Sequence changes in a nanobody directed at a DUF2093 domain-containing protein

The target is a DUF2093 domain-containing protein from Pseudomonadota, possibly represented here by a single domain. The site spans a helix and the neighbouring strands and loops, including the C-terminal segment.

Target sequence: MLNKLGLSGHGEAKVEYLDGDFRIISPGAYVLCAVTGERIPLEQLSLWSVDRQEAYATPQIALERTFPNAAKKKA

Starting binder, a 124-residue nanobody (VHH): DVQLVESGGGLVQPGGSLRLSCAASGFISSIYIMSWFRQAPGKEREFIGAIIPSDGDIYYAVSEKGRFTISRDNSKNTLYLQMNSLRPEDTAVYYCAALSAGSGSLRPDDFSYWGQGTLVTVSS

Co-folded model of the target and the binder:
């Protein structure tokens, strides 16, 4: 799928995170995970915090960032 | 669309147990996190725990102190909450909630889908 906004950039995009959507402020290919620094390609960006204006690489990271008093059950 | 239906609530004596169910239907492949919350009268909703469907990892609020167990039956798309050693302060409406891709913030008010809730009453 081509995202016409994503076609114009190779570096880090600047993004405004909204409820259920995000808006490109400055063109780029990726954002950074706020916790790990991992690059998240814009076409794979699916988890973020509106209040913190942060993106997260995985559901695990997002959950732990949001509920820091939660403990993972060891398998 | 995803639909969530809780069941299993009721009246139980202190020290008793209940198992709550949350049946999920619709486009469930989009769900990144399924969670249990509860809300006691006059209180804000409280996170109980969550499962991440992609890897099966389960998280619990530290405050529940090991009395609750979350599990899932993948063949029925059903999330369970096993509650043991129940106390009067566990009296609340228990909610199942789901966070889908692109939902934004993970605070209770920002979960994409919510069930109607099931009432649990623990007599004093």
């Amino acid at each position: 799928m081509l995202n016409k906004l994503g076609l114009s950039g190779h570096g880090e995009a600047k993004v405004e995170y909204l409820d259920g959507d995000f808006r490109i402020i400055s063109p780029g290919a990726y954002v950074l995970c706020a916790v790990t620094g991992e690059r998240i390609p814009l076409e794979q960006l699916s988890l973020w915090s509106v209040d913190r204006q942060e993106a997260y690489a995985t559901p695990q990271i997002a959950l732990e960032r949001t509920f820091p008093n939660a403990a993972k059950k060891k398998a | 669309d995803v639909q969530l239906v809780e069941s299993g609530g009721g009246l139980v004596q202190p020290g008793g147990s209940l198992r709550l169910s949350c049946a999920a239907s619709g486009f469930i492949s989009s769900i990144y996190i399924m969670s249990w919350f509860r809300q006691a009268p006059g209180k804000e909703r409280e996170f109980i725990g969550a499962i991440i469907p992609s890897d099966g990892d389960i998280y619990y609020a530290v405050s529940e102190k090991g009395r609750f167990t979350i599990s899932r039956d993948n063949s029925k798309n059903t999330l369970y909450l096993q509650m043991n050693s129940l106390r009067p302060e566990d009296t609340a409406v228990y909610y199942c909630a789901a966070l889908s891709a692109g939902s934004g913030s993970l605070r209770p008010d920002d979960f994409s889908y919510w069930g109607q809730g099931t009432l649990v009453t623990v007599s004093s």

All structures and effects on binding are computed, and should be read as plausible estimates rather than measurements. Numbering is sequential along each chain and follows no antibody scheme.

Initially, binder Ile33, Ile52 and Tyr59 gather around Leu63 on the target helix, while binder Ile58 and Tyr60 pair with the backbone of target Lys73 and Ala71. Each variant is made from, and compared with, the current lead, the best design so far.

1. With p.Ile58Thr in CDR2, affinity is predicted to increase. Threonine retains the backbone pairing with target Lys73 and adds a hydrogen bond to that backbone, which isoleucine's side chain cannot make. Binder Asp57 also gains contacts with target Lys74 and Ala75, although binder Phe37 leaves target Phe67. The hydroxyl probably helps secure the C-terminal segment, and the change is carried forward.

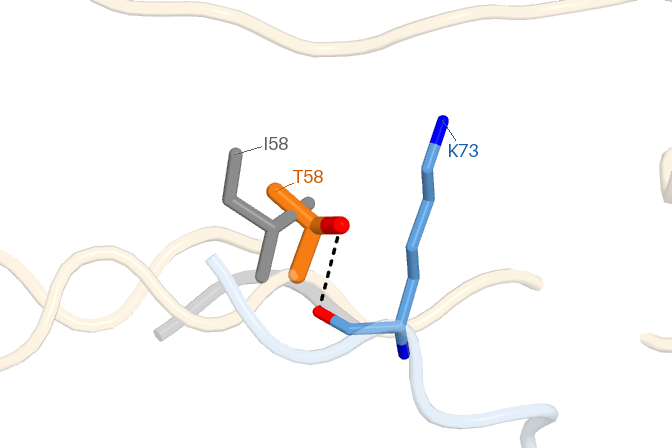
The p.Ile58Thr change beside target Lys73, with the old side chain gray, the new one orange and the target blue. The close-ups each come from a single predicted structure, whose polar contacts are dashed; the description keeps to bonds found in a majority of the models.

2. If we introduce p.Thr58Ile, p.Gly102Phe and p.Gly104Ser, we can expect looser binding. The threonine hydrogen bond disappears. In CDR3, Ser104 exchanges backbone pairing with target Trp48 for a bond to target Ser46 and some packing, while Phe102 only grazes the surface. The lost bonds may explain the decline.

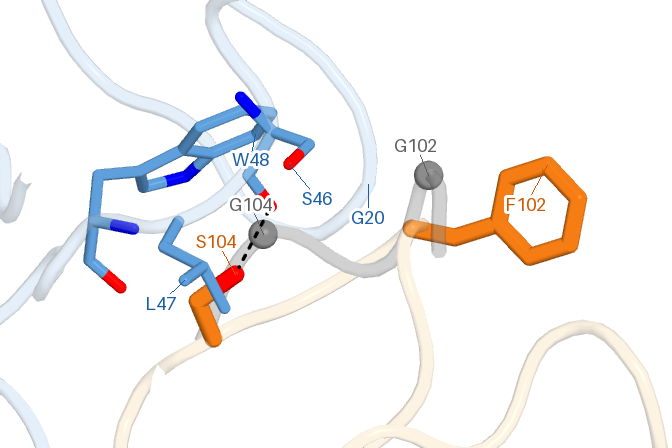
Changes p.Gly104Ser and p.Gly102Phe, with target Gly20, Ser46, Leu47 and Trp48.

3. With p.Gly102Leu, p.Ser103Asn and p.Gly104Met, the modelled grip is far looser than before. Binder Gly104 previously paired with the backbone of target Trp48, but this variant cannot be placed reliably. Replacing both glycines may restrict the shapes available to CDR3.

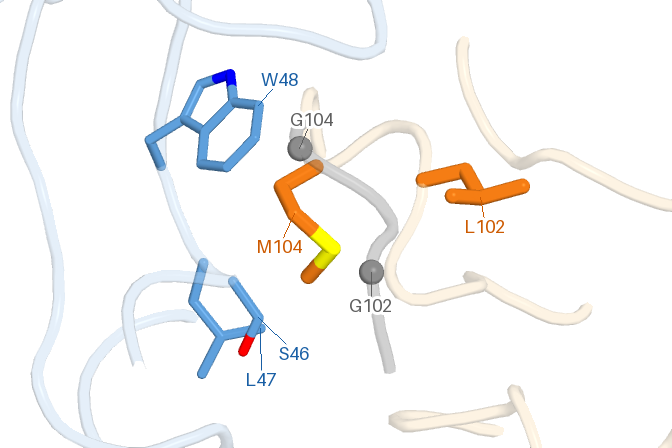
Changes p.Gly104Met and p.Gly102Leu, with target Ser46, Leu47 and Trp48.

4. As for the p.Gly102Ser variant, it is predicted to bind about as well as the current lead. Like glycine, serine merely brushes target Gly20 and Ser46, adding only a faint contact with Trp48. The change is not retained.

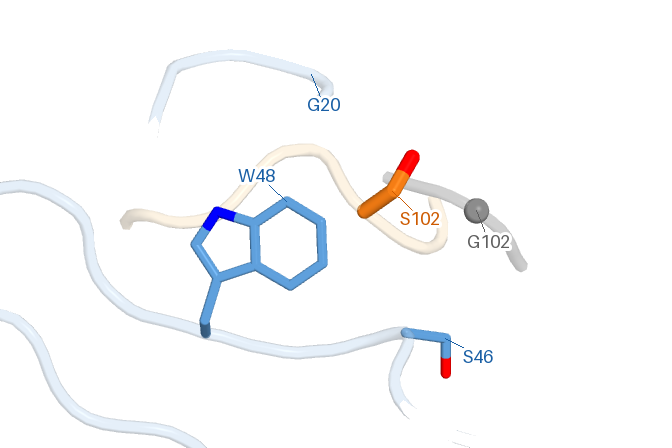
The p.Gly102Ser change beside target Gly20, Ser46 and Trp48.

5. In the event of p.Tyr59Met, affinity is expected to fall sharply. This CDR2 tyrosine lies against target Leu63, Glu64 and Lys72 and hydrogen-bonds to Glu64. Methionine offers neither ring nor hydroxyl, which plausibly explains why no dependable complex emerges.

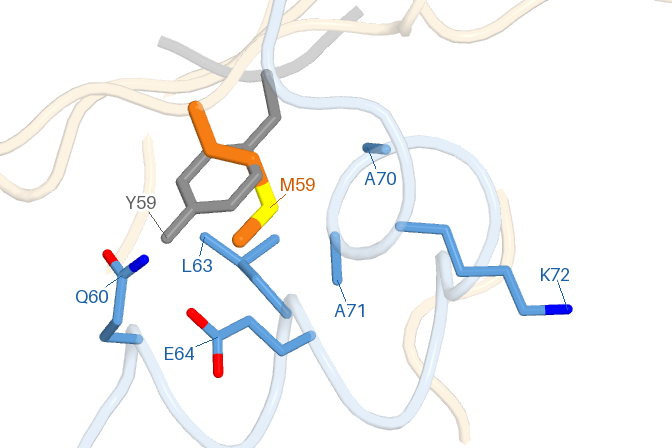
The p.Tyr59Met change among target residues including Leu63, Glu64 and Lys72.

6. If we combine p.Tyr32Trp, p.Ser54Arg and p.Tyr59Arg, the prediction is much looser binding. In the current lead, CDR1 Tyr32 contacts target Ser46, Leu47 and Pro59, and binder Tyr59 rests on the helix. The new arrangement is uncertain; losing Tyr59 is a likely contributor, given variant 5.

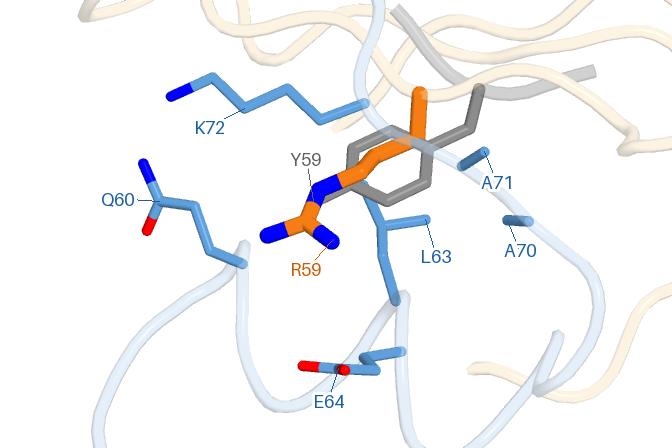
The p.Tyr59Arg change among target residues including Leu63, Glu64 and Lys72.

7. The p.Gly104Ser variant's computed grip is looser than before. Serine preserves the pairing with target Trp48, and the residue adds hydrogen bonds to Trp48 and Thr66. However, binder Asp57 loses its packing against target Lys72 and its bond to Ala75, and binder Val62 no longer rests against target Asn69. Local gains may therefore cost fit elsewhere.

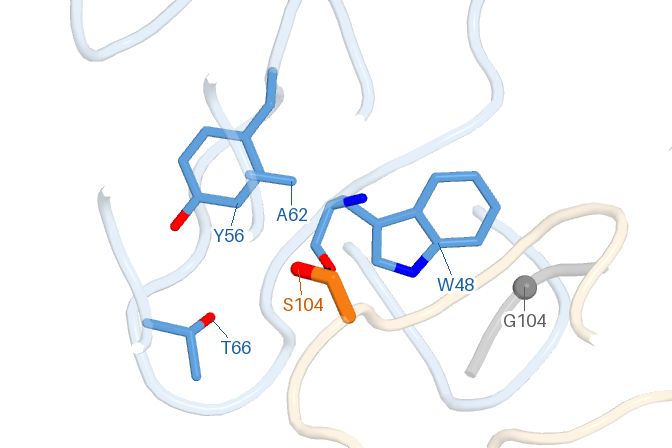
The p.Gly104Ser change with target Trp48, Tyr56, Ala62 and Thr66, the old binder superimposed on the new pose.

8. For p.Thr58Ile, p.Leu99Ile and p.Gly104Ser together, the prediction is this: the variant binds far worse. Binder Ser104 reaches target Asp19, and position 99 remains marginal to target Leu47. The threonine bond is lost, along with binder Asp57's contacts with target Lys74 and Ala75. These losses fit the direction of the result but do not clearly explain its size.

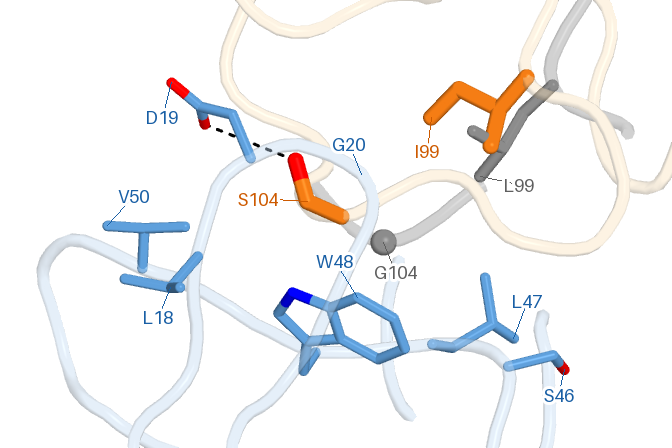
Changes p.Gly104Ser and p.Leu99Ile near target Asp19, Leu47 and Trp48.

9. With p.Tyr32Leu, p.Ile33His and p.Gly102Asn, predicted affinity decreases greatly. Binder Ile33 previously covered target Pro59 and Leu63, a nonpolar patch that may suit histidine poorly. Without a trustworthy structure, and with the changes made together, this remains conjecture.

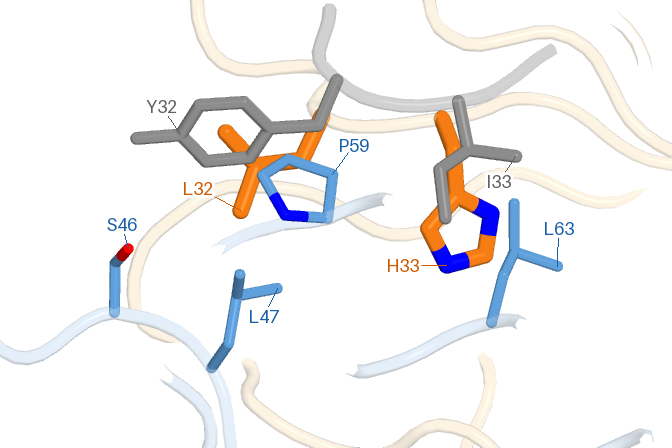
Changes p.Tyr32Leu and p.Ile33His, with target Ser46, Leu47, Pro59 and Leu63.

10. If we introduce p.Ser54Leu in CDR2, we see looser modelled binding. Serine lightly touches target Gln60, whereas leucine finds no stable partner, and binder Asp57 loses its packing against target Lys74. A hydrophobic side chain apparently has nothing to bury against here.

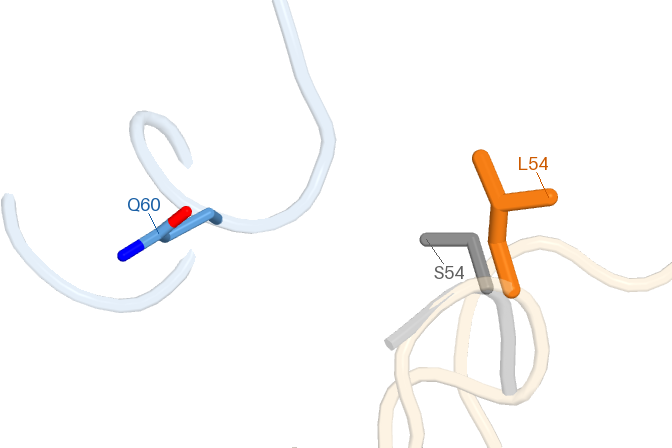
The p.Ser54Leu change beside target Gln60.

11. The p.Ser54His variant's grip is predicted to be looser than the current lead's. Histidine also makes no lasting contact, and the same Asp57 packing disappears. That such different residues behave alike suggests that bulk disturbs this loop.

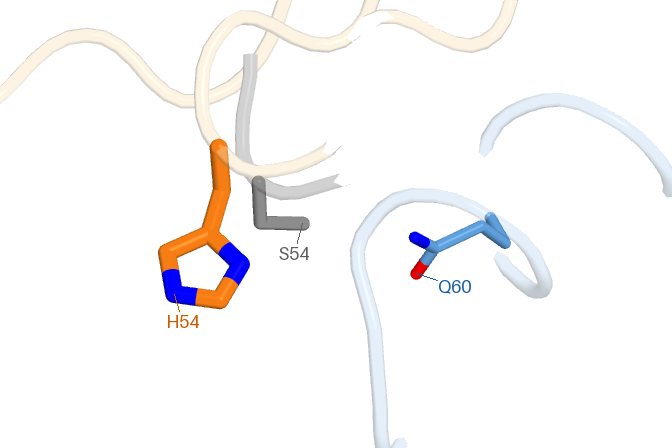
The p.Ser54His change beside target Gln60.

12. Turning to p.Ile52Val, p.Ser54Thr and p.Asp110Glu, the variant is expected to bind about the same. The shorter Val52 no longer reaches target Leu63, binder Tyr59 loses its bond to target Glu64, and Thr54 has no persistent contact. Binder Glu110, however, avoids the close approach of Asp110 to target Asp19, so reduced repulsion may offset these losses. The current lead stands.

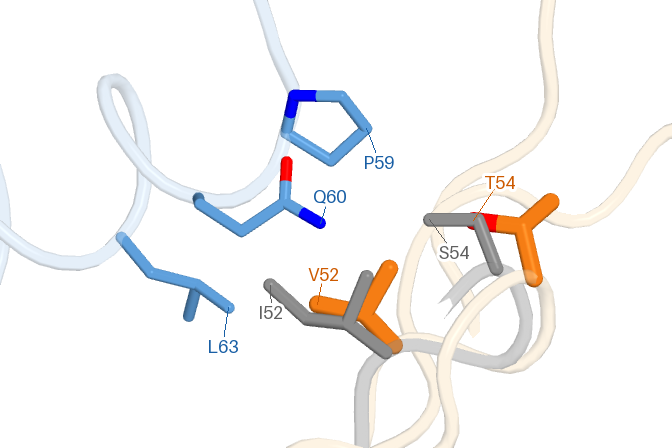
Changes p.Ile52Val and p.Ser54Thr, with target Pro59, Gln60 and Leu63.

13. In the event of p.Tyr32Asn, p.Gly102Ser and p.Leu106Ile, affinity is predicted to increase greatly. In CDR3, Ile106 gives up target Tyr56, keeps Ala62 and Thr66, and gains backbone pairing with Trp48. Binder Ser105 now engages target Gly20 and Trp48, binder Pro108 meets target Thr66, and binder Asp110 no longer crowds target Asp19. Asn32 releases target Ser46 but retains Leu47 and Pro59, while Ser102 stays peripheral. CDR3 appears better seated, and all three changes are carried forward.

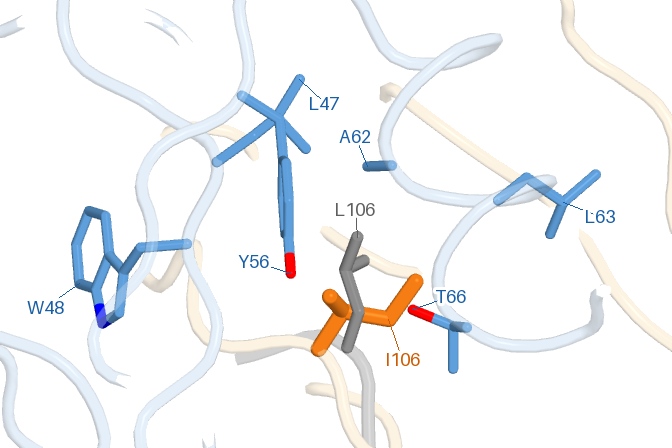
The p.Leu106Ile change near target Trp48, Tyr56, Ala62 and Thr66.

14. If we introduce p.Thr58His, p.Gly104Asn and p.Phe111Glu, much looser binding is expected. The replaced residues contacted target Lys73, Trp48 and Phe67, respectively, and no convincing pose remains. A carboxylate is a poor substitute for aromatic packing, although any of the changes could contribute.

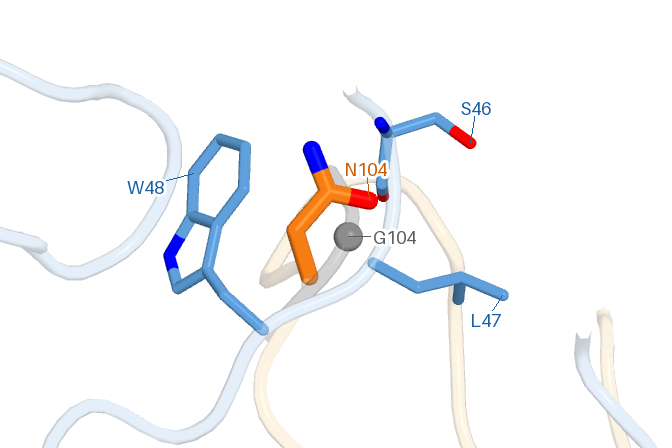
The p.Gly104Asn change beside target Ser46, Leu47 and Trp48.

15. The p.Ile106Leu variant's modelled grip is far looser than before. Leucine still contacts the target helix but loses the backbone bond to Trp48, while binder Asn32 parts from target Leu47 and Pro59. This reversion isolates Ile106 as important to variant 13, perhaps because its β-branched side chain favours the extended backbone needed for pairing.

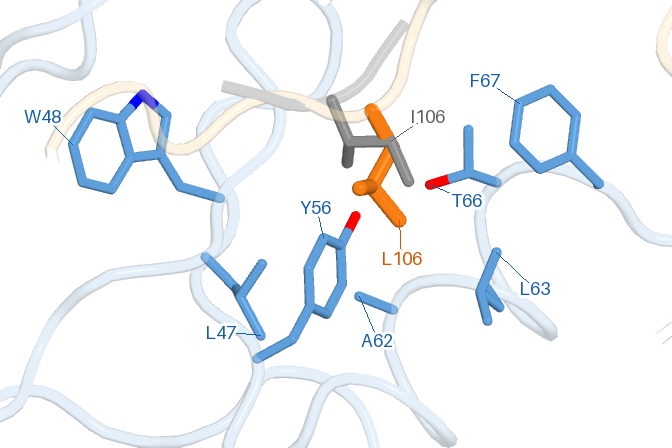
The p.Ile106Leu change near target Trp48, Ala62, Leu63 and Thr66.

16. As for p.Asn32Leu, p.Ala101Ser and p.Ile106Pro, the variant is predicted to bind worse. Binder positions 32 and 101 keep their contacts. Proline fits against the helix but lacks an amide hydrogen, and the backbone bond to target Trp48 passes to binder Ser105. Binder Arg107 also loses its salt bridge to target Asp19, suggesting a less favourable loop arrangement.

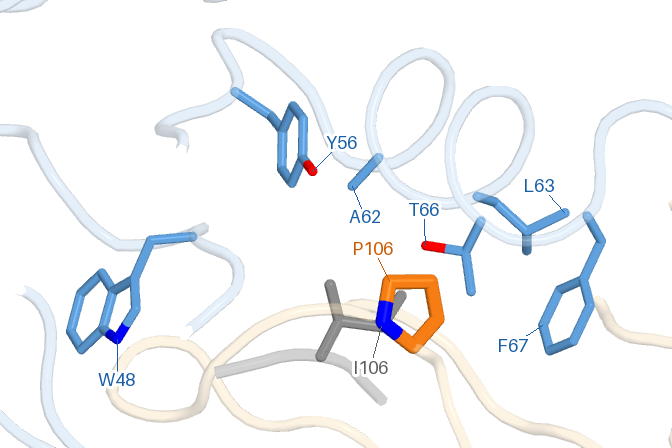
The p.Ile106Pro change near target Trp48, Ala62, Leu63 and Thr66.

17. With p.Ile33Glu, p.Ala101Ser and p.Ser103Phe, computed affinity drops steeply. The variant's placement is unresolved. Glutamate would bring charge to the nonpolar patch at target Pro59 and Leu63, and phenylalanine could crowd target Gly20, where binder Ser103 rested; neither effect is isolated.

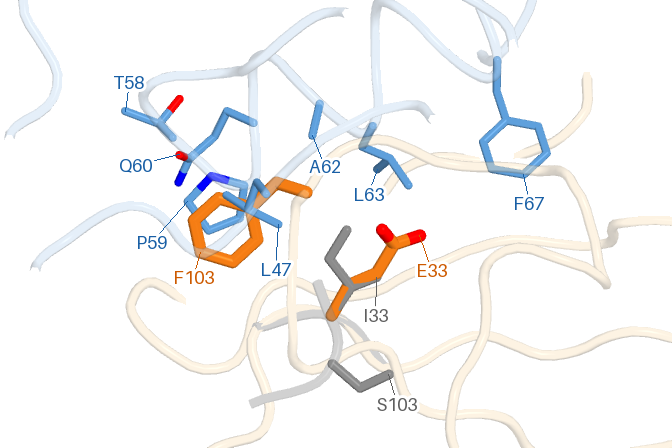
Changes p.Ser103Phe and p.Ile33Glu, superimposed on the earlier design's pose, with target residues including Leu47, Pro59 and Leu63.

The best design overall is variant 13, carrying p.Tyr32Asn, p.Ile58Thr, p.Gly102Ser and p.Leu106Ile. It is predicted to bind far better than the starting nanobody, with a confidently modelled interface.

Final sequence: DVQLVESGGGLVQPGGSLRLSCAASGFISSINIMSWFRQAPGKEREFIGAIIPSDGDTYYAVSEKGRFTISRDNSKNTLYLQMNSLRPEDTAVYYCAALSASSGSIRPDDFSYWGQGTLVTVSS

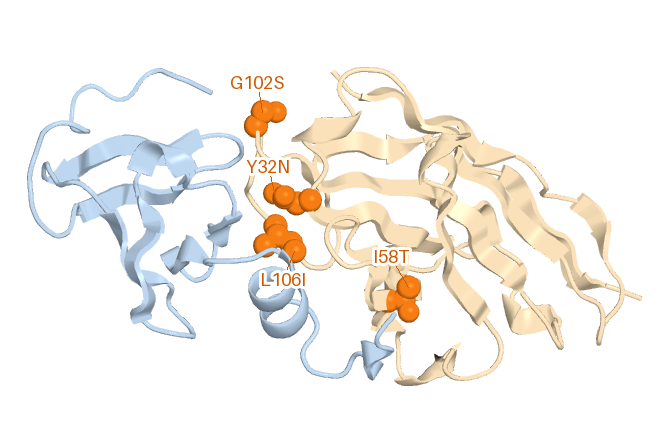
The whole final complex, with the target pale blue, the binder pale orange and side chains that differ from the start as orange spheres.

The predictions favour a binder that covers the target helix and pairs with the strands nearby. Binder Ile33 and Ile52 provide nonpolar cover for target Pro59 and Leu63, while binder Phe47 and Phe111 meet target Phe67. Binder position 59 favours tyrosine, with its ring and hydroxyl. Along the C-terminal segment, threonine is preferred at binder position 58, supplementing backbone pairing beside the salt bridge from binder Asp57 to target Lys72. In CDR3, glycine at 104 and isoleucine at 106 best support the interface at target Trp48, while Arg107 complements target Asp19 and Asp51.

The predictions disfavour replacing binder Tyr59 or Gly104, adding bulk at 54, or placing leucine at 106. Polar residues at 33 and proline at 106 are also suspect, though examined only alongside other changes, whereas position 102 accepts either glycine or serine.